The target is the cell division protein ZapA from the Nitrospinae/Tectomicrobia group.

Target sequence: MEPNKVISVEIFGQQLHLKSAADPSYTAQLAEYVDGQIRKVSRQSNDPLKVVLLASMNIANELHEERKKQEETDEILSRRAESLLQRIERSF

Starting nanobody, numbered sequentially along the chain: QVQLQESGGGLVQAGGSLRLSCAVSGITSRIAAMYWYRQAPGKQRELVAIIYSSGRTDYADSAKGRFTISRDNTKNTVYLQMDNLKPEDTAVYYCNAQTVASSYWGQGTQVTVSS

The two are predicted to dock like this:
């Protein structure tokens, strides 16, 4: 585990000082991703609270969709493992 | 007191150019983005261009390739260079400054493009 470090990032013009055990380059990538999501919404609105809330909803939707994909993959792998196990049992 | 003052509008022939300026004063917090909007008579206000504090820019499809947004950090001023102007560009052009907490509007400057 790397020790916590303070990393400065900029999101939508705001300087943030973050404590993170994660790699500093990963933390910078997250900040750039969030800033990019805010910029996408800024084409549609110049209301700062609305922009941040909509960007947050877009990020939450991406997370939810990725979780659904992971659950589907786990189910497929589990079914394949069960099928293989049944074939092995039949060989005995 | 926050003040945004647009200037540089006027009458120009189609194919011509204008440069709009927006001078910003009285804002003590960091400006996250500066916008140009326009509104033609009887139409809804529409985005023209954005410049972010990072220096990145975005443009509406109608402005791409003809308009350039820029900023002079030393003068706290944002610009809109408008080239190859068309009668459809006739509108009142508004500057907007956005902080993380608030959004501030200028009074607008008239641009009229004659055919």
């Amino acid at each position: 585990m790397e020790p916590n470090k303070v990393i400065s990032v900029e999101i939508f013009g705001q300087q943030l000082h973050l404590k993170s055990a994660a790699d500093p380059s990963y933390t910078a990538q997250l900040a750039e991703y969030v800033d990019g999501q805010i910029r996408k919404v800024s084409r549609q609105s110049n209301d700062p609270l609305k922009v941040v809330l909509l960007a947050s909803m877009n990020i939450a939707n991406e997370l939810h969709e990725e979780r659904k994909k992971q659950e589907e993959t786990d189910e497929i792998l589990s079914r394949r493992a069960e099928s293989l196990l049944q074939r092995i049992e039949r060989s005995f | 007191q926050v003040q945004l003052q647009e200037s540089g509008g006027g009458l120009v022939q189609a194919g011509g150019s204008l440069r709009l300026s927006c001078a910003v004063s009285g804002i003590t917090s960091r400006i996250a983005a500066m916008y140009w909007y326009r509104q033609a008579p009887g139409k809804q206000r529409e985005l023209v261009a954005i410049i972010y504090s990072s220096g990145r820019t975005d443009y509406a499809d109608s402005a791409k390739g003809r308009f350039t947004i820029s900023r002079d950090n030393t003068k706290n001023t944002v610009y809109l260079q408008m080239d190859n102007l068309k009668p459809e560009d006739t509108a009142v052009y508004y500057c907007n400054a956005q902080t993380v907490a608030s959004s501030y509007w200028g009074q607008g400057t008239q641009v009229t493009v004659s055919s």

All structures and effects on binding described here were predictions, drawn from assessing modelled interfaces rather than from measurement.

The first candidate carried Asn96Phe in the binder's CDR3, where the asparagine lay against the target's Asn46 and hydrogen-bonded to it. The swap was predicted to impair binding, and the starting design remained the running best. The variant could not be placed reliably on the target. A phenyl ring cannot reproduce the hydrogen bonding between two amides, and its bulk may also have crowded the site.

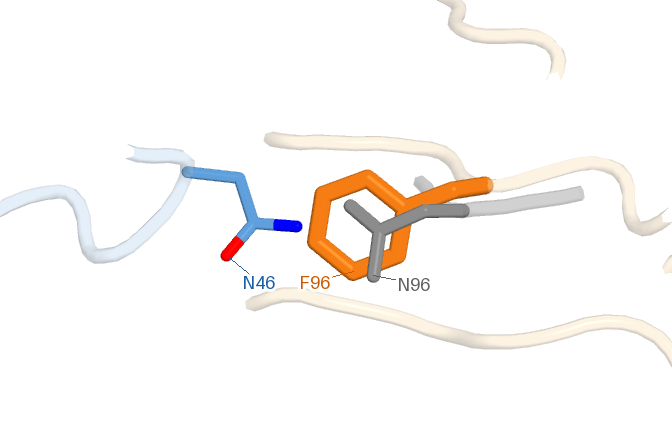
Asn96Phe beside the target's Asn46, with the old side chain in gray, the new one in orange and target residues in blue. These views use one predicted model apiece and draw its polar contacts as dashes; the text goes by what most predictions agree on, which may be fewer bonds.

Tyr35Thr, in CDR1, replaced a ring that also rested against the target's Asn46. This candidate was a poorer predicted binder. Its position on ZapA was uncertain, but threonine, although it retains a hydroxyl, was probably too short to reach the surface that tyrosine had covered.

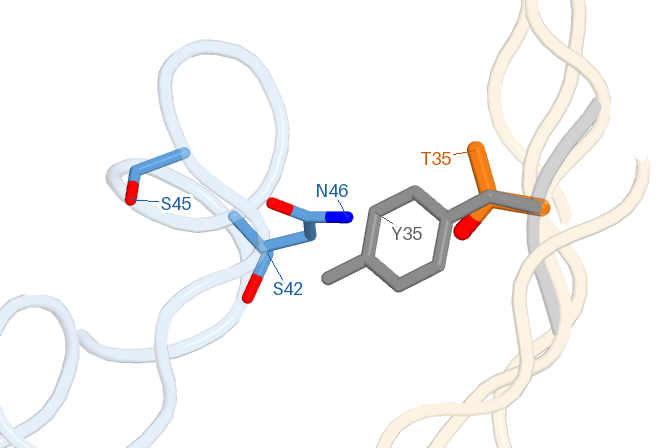
Tyr35Thr laid onto the earlier design's pose, with the target's Ser42, Ser45 and Asn46.

In CDR2, Tyr52 lay along the target's helical residues Arg39 and Ser42 and formed a hydrogen bond to the Arg39 backbone. The swap Tyr52Ala was expected to hurt, and it yielded no dependable model of the complex. Alanine removed the ring and the hydroxyl together, so this candidate alone could not show which mattered.

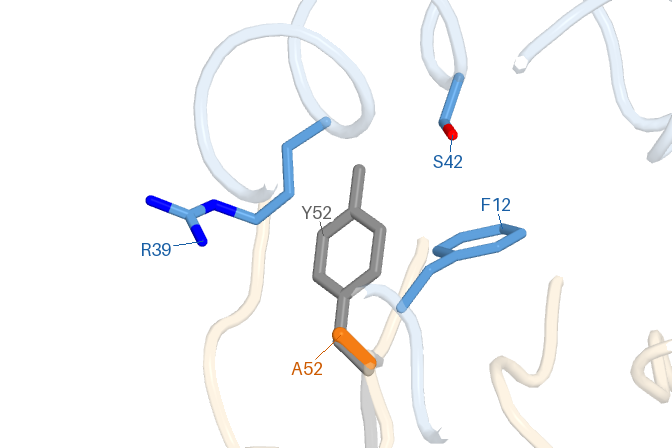
Tyr52Ala superimposed on the earlier design's pose, near the target's Phe12, Arg39 and Ser42.

Val100Lys changed a CDR3 residue that touched Gln14 on a strand of the target. It was predicted to diminish binding. No trustworthy arrangement of the two proteins emerged; one possibility is that a long, charged side chain was costly to shield from water where a compact, nonpolar one had fitted.

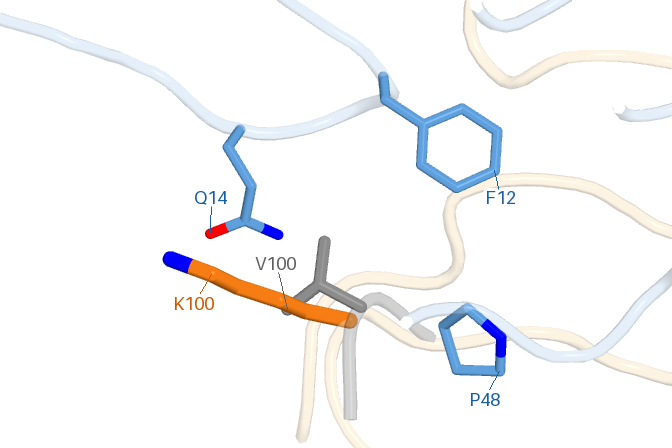
Val100Lys laid onto the earlier design's pose, with the target's Phe12, Gln14 and Pro48.

The neighbouring binder residue, Thr99, only grazed the target's Pro48. Enlarging it through Thr99Tyr produced a poorer predicted binder whose placement was unresolved. So faint an original contact did not explain the loss, though the larger residue may have altered the shape of CDR3.

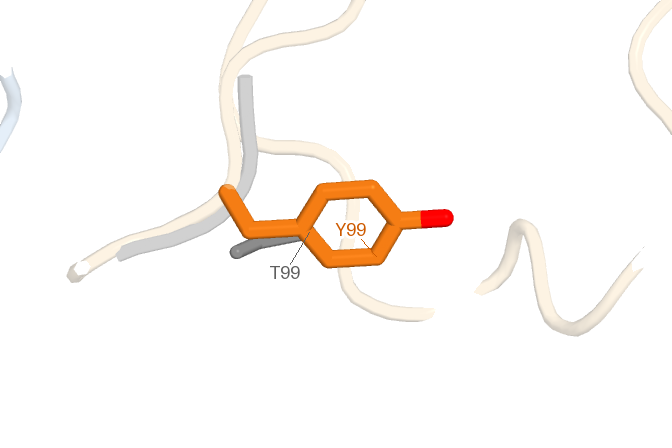
Thr99Tyr superimposed on the earlier design's pose, with no target residue close enough to be drawn.

Ser102Glu altered another CDR3 residue at the fringe of the target's Pro48. The prediction was for impaired binding, again without a reliable binding geometry. Added length or charge may have been unwelcome here, since proline offers nothing to compensate a carboxylate.

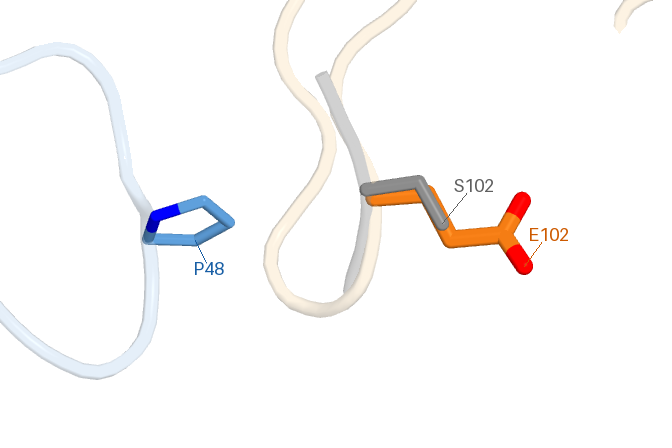
Ser102Glu and the target's Pro48.

Arg56Ser concerned a CDR2 residue with mixed surroundings. The binder's arginine formed a salt bridge with the target's Glu32, but it also lay against the like-charged Arg39. The swap was expected to hurt. The complex could not be modelled with confidence, and the likely reading was that the salt bridge and the long side chain's contact were worth more than any relief from repulsion.

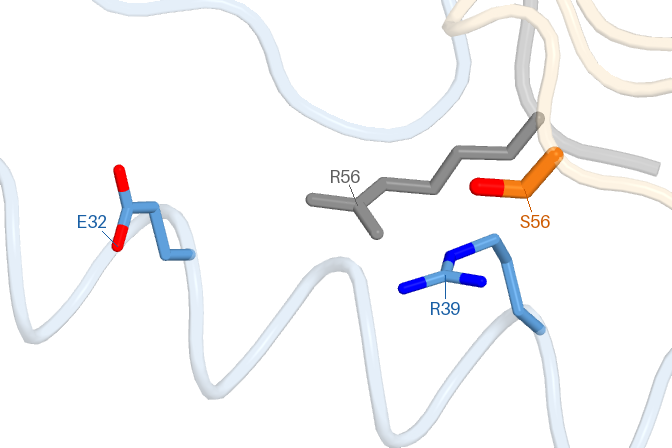
Arg56Ser with the target's Glu32 and Arg39.

Tyr52Thr put a small hydroxyl-bearing residue in place of the binder tyrosine that covered the target's Arg39 and Ser42 and bonded to the Arg39 backbone. Binding was predicted to diminish, leaving the starting design still the running best. As with alanine, no convincing pose was found. A hydroxyl on a short side chain evidently did not substitute for tyrosine's reach and broad surface.

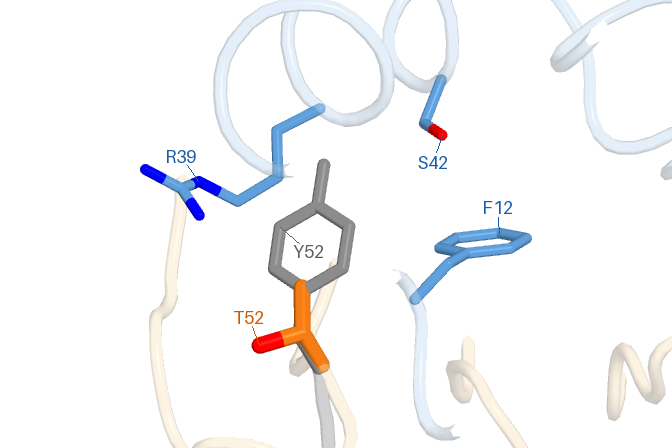
Tyr52Thr laid onto the earlier design's pose, near the target's Phe12, Arg39 and Ser42.

Tyr52Phe removed only the hydroxyl from that same residue, the group that had bonded to the target's Arg39 backbone. This candidate was a better predicted binder and became the running best, so Phe52 was carried forward. The hydrogen bond disappeared, while the ring stayed against Arg39 and Ser42. Together with the alanine and threonine variants, this pointed to the ring as the useful part. A hydrogen bond at an interface must repay the loss of bonds to water, and this one may not have done so.

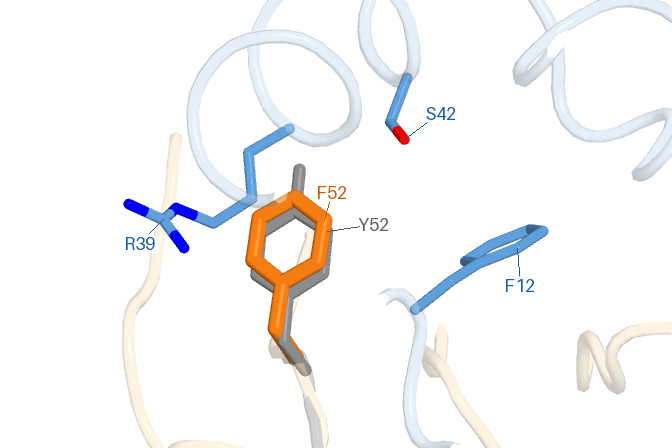
Tyr52Phe with the target's Phe12, Arg39 and Ser42.

On the Phe52 background, Ser53Pro replaced a CDR2 serine that hydrogen-bonded to Glu10 on a target strand. It was predicted to impair binding severely, and the binder had no well-defined place on the target. Proline has no hydrogen-bond donor to offer a carboxylate, and it also restricts the backbone. Either property could have been responsible.

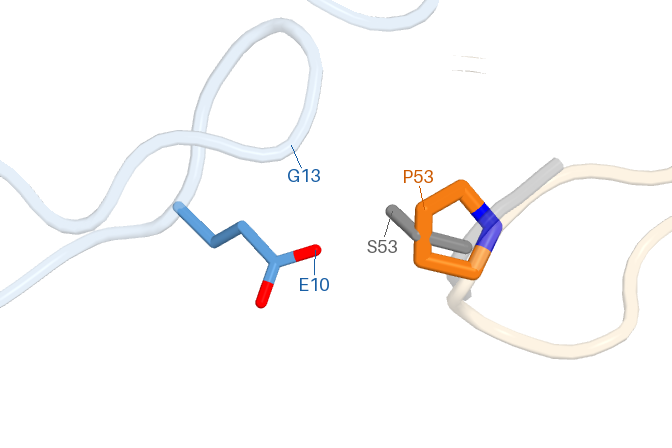
Ser53Pro superimposed on the earlier design's pose, with the target's Glu10 and Gly13.

Ser103His exchanged the CDR3 serine that hydrogen-bonded to the target's Asn46. The result was a far poorer predicted binder, with no credible pose to inspect. Histidine can form hydrogen bonds too, but its ring probably needed more room, or a different angle of approach, than the edge of this target loop allowed.

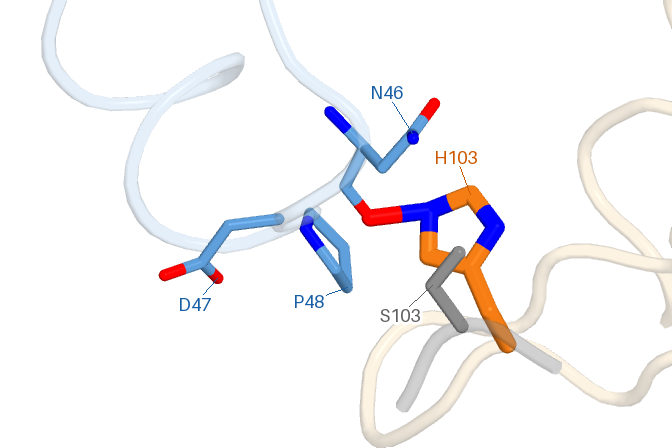
Ser103His beside the target's Asn46, Asp47 and Pro48.

Gln98Met changed a CDR3 residue that touched the target's Phe12 and Asn46 and hydrogen-bonded to the Asn46 backbone. The swap was predicted to boost binding, and the Tyr52Phe/Gln98Met design became the running best. Methionine gave up the hydrogen bond but nestled against Phe12, Asn46 and Pro48. Elsewhere, the binder's Tyr35 gained hydrogen bonds to the backbone of the target's Ser42 and Ser45. A flexible, nonpolar side chain of similar length plausibly suited the phenylalanine and proline better than an amide did, and it may have let the binder settle into a closer fit.

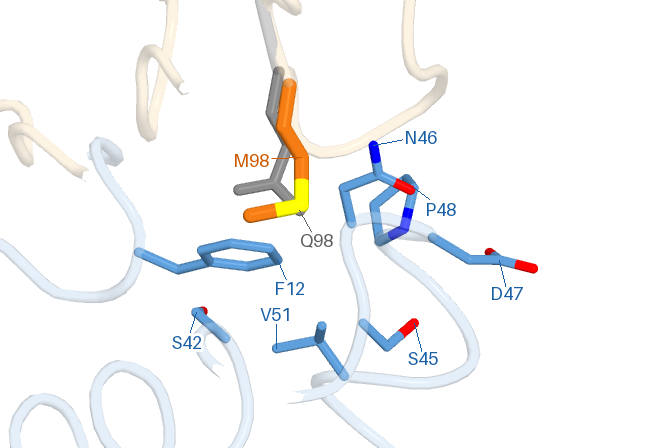
Gln98Met among the target's Phe12, Ser42, Ser45, Asn46, Asp47, Pro48 and Val51.

Ser102Gly removed the side chain of the binder serine that brushed the target's Pro48. Predicted binding was essentially unchanged, and the serine was kept. Glycine made the same marginal contact. The hydroxyl therefore seemed to contribute little, and the earlier glutamate more likely suffered from what it added than from what it removed.

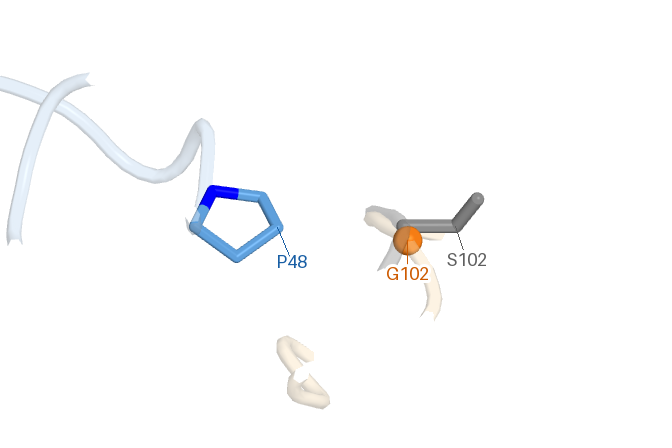
Ser102Gly and the target's Pro48.

Phe52Leu substituted a branched aliphatic side chain for the CDR2 ring lying over the target's Arg39 and Ser42. It was expected to hurt badly. Leucine kept contact with Arg39 but not Ser42, and the binder's Arg56 lost its salt bridge to Glu32. The binder's Met98 now reached the target's Val51, and its Ser103 gained a hydrogen bond to Asn46, but these did not compensate. Hydrophobicity alone appeared insufficient: across all the residues tried here, a flat ring seemed necessary to span the helix surface, perhaps also holding CDR2 in register.

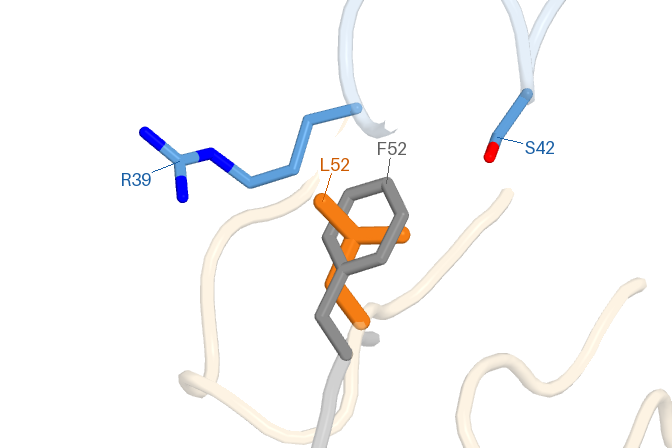
Phe52Leu with the target's Arg39 and Ser42.

Tyr35Leu was made in CDR1, where the tyrosine by now leaned on the target's Ser42 and Asn46 and hydrogen-bonded to the backbone of Ser42 and Ser45. Binding was predicted to diminish sharply. Leucine held no consistent contact with the target, and the binder's Ile50 lost its contact with Arg43. Like threonine, leucine probably could not deliver a polar group as far as the target's backbone.

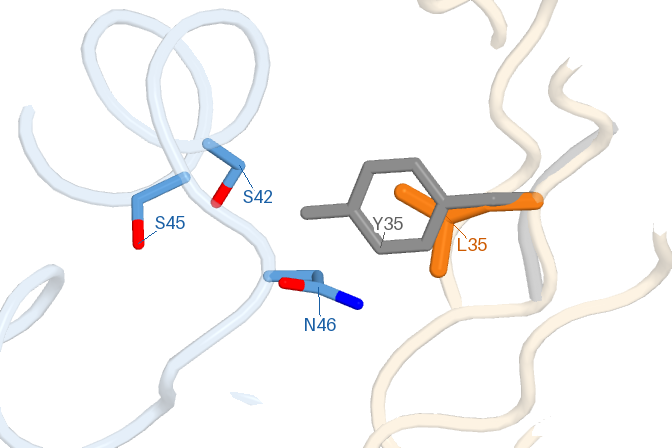
Tyr35Leu with the target's Ser42, Ser45 and Asn46.

Ser54Asp introduced a negative charge at a CDR2 position that had only skimmed the target's Glu10. It was expected neither to help nor to hurt appreciably, and the running best stood. The aspartate sat near the target's like-charged Asp35. That repulsion may have been muted by water at the rim of the interface.

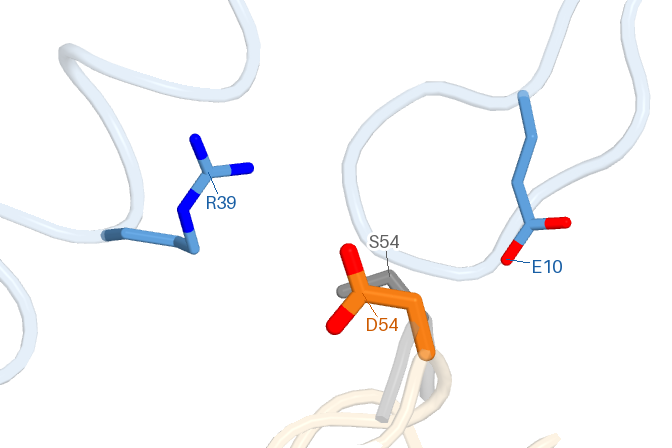
Ser54Asp near the target's Glu10 and Arg39.

Ala32Ile enlarged a CDR1 residue in contact with the target's Phe12. This candidate was a poorer predicted binder. Isoleucine still touched Phe12 and acquired no new partner, so the contacts gave no clear explanation. The space may simply have been better matched to a methyl group.

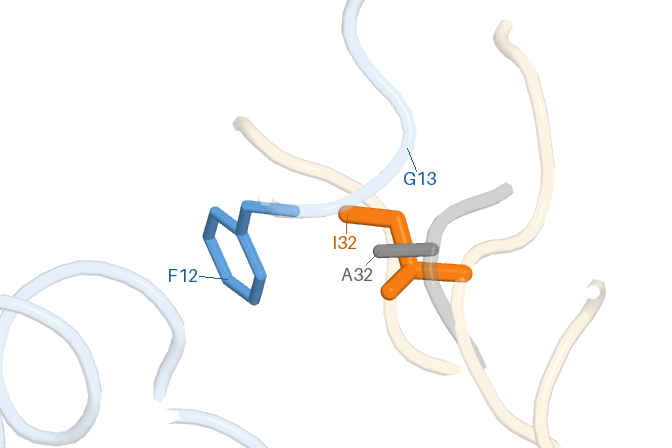
Ala32Ile beside the target's Phe12 and Gly13.

Tyr35Phe removed the hydroxyl from the binder tyrosine that touched the target's Ser42 and Asn46 and bonded to the backbone of Ser42 and Ser45. The swap was predicted to impair binding greatly. Phenylalanine was instead found against the target's Leu85, outside the original site, suggesting that the modelled binder had relocated. Since neither the ring alone nor threonine's short-range hydroxyl sufficed, this position seemed to need a hydroxyl held at tyrosine's full length. The same chemical change had thus given opposite results at positions 35 and 52.

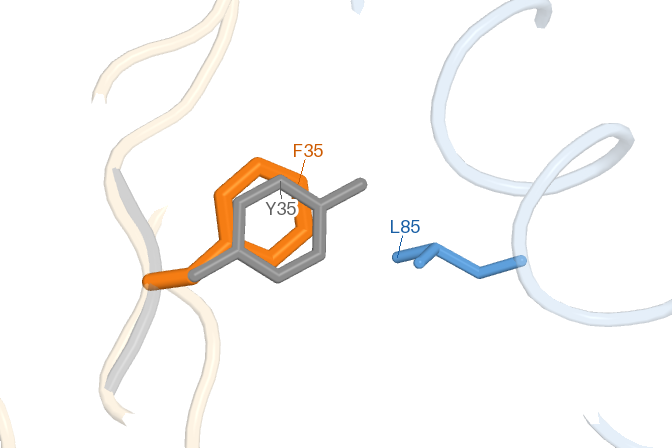
Tyr35Phe with the target's Leu85, the old binder laid onto the new pose.

The best design overall was Tyr52Phe/Gln98Met. It was a far better predicted binder than the starting nanobody, although its modelled interface was only moderately certain.

Final sequence: QVQLQESGGGLVQAGGSLRLSCAVSGITSRIAAMYWYRQAPGKQRELVAIIFSSGRTDYADSAKGRFTISRDNTKNTVYLQMDNLKPEDTAVYYCNAMTVASSYWGQGTQVTVSS

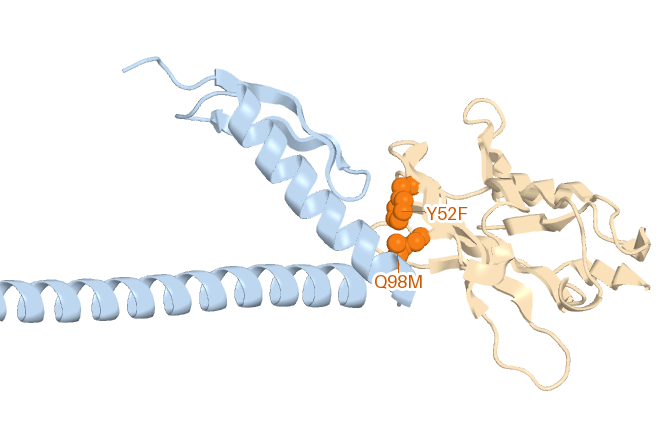
The whole final complex, with the target in pale blue, the binder in pale orange and the side chains that differ from the start as orange spheres.

For this face of ZapA, the predictions favored a binder that surrounds the target's Asn46 and the adjoining backbone with well-placed polar groups. These came from tyrosine at binder position 35, asparagine at 96 and a small serine at 103, with support from the untested framework residue Tyr37. The target's Phe12 and Pro48 were best served by a flexible, nonpolar methionine at 98, while compact Ala32 and Val100 also met Phe12. Along the target helix, the preference was for a plain aromatic ring at 52 over Arg39 and Ser42, and for arginine at 56 paired with Glu32. Serine at 53 supplied a donor to the target's Glu10. The binder's Leu47, Ile50, Asp58 and Tyr59 gathered around the target's Arg43, with Asp58 forming a salt bridge, but none of them was varied.

The predictions disfavored losing the ring at binder position 52, the tyrosine hydroxyl at 35 or the arginine at 56. They also argued against proline at 53, greater bulk at 32, 96, 99 or 103, and long charged side chains at 100 or 102. Aspartate at 54 and glycine at 102 were tolerated without benefit. Giving up a hydrogen bond was favored only where the replacement kept a similar size and preserved or extended nonpolar contact, as at 52 and 98.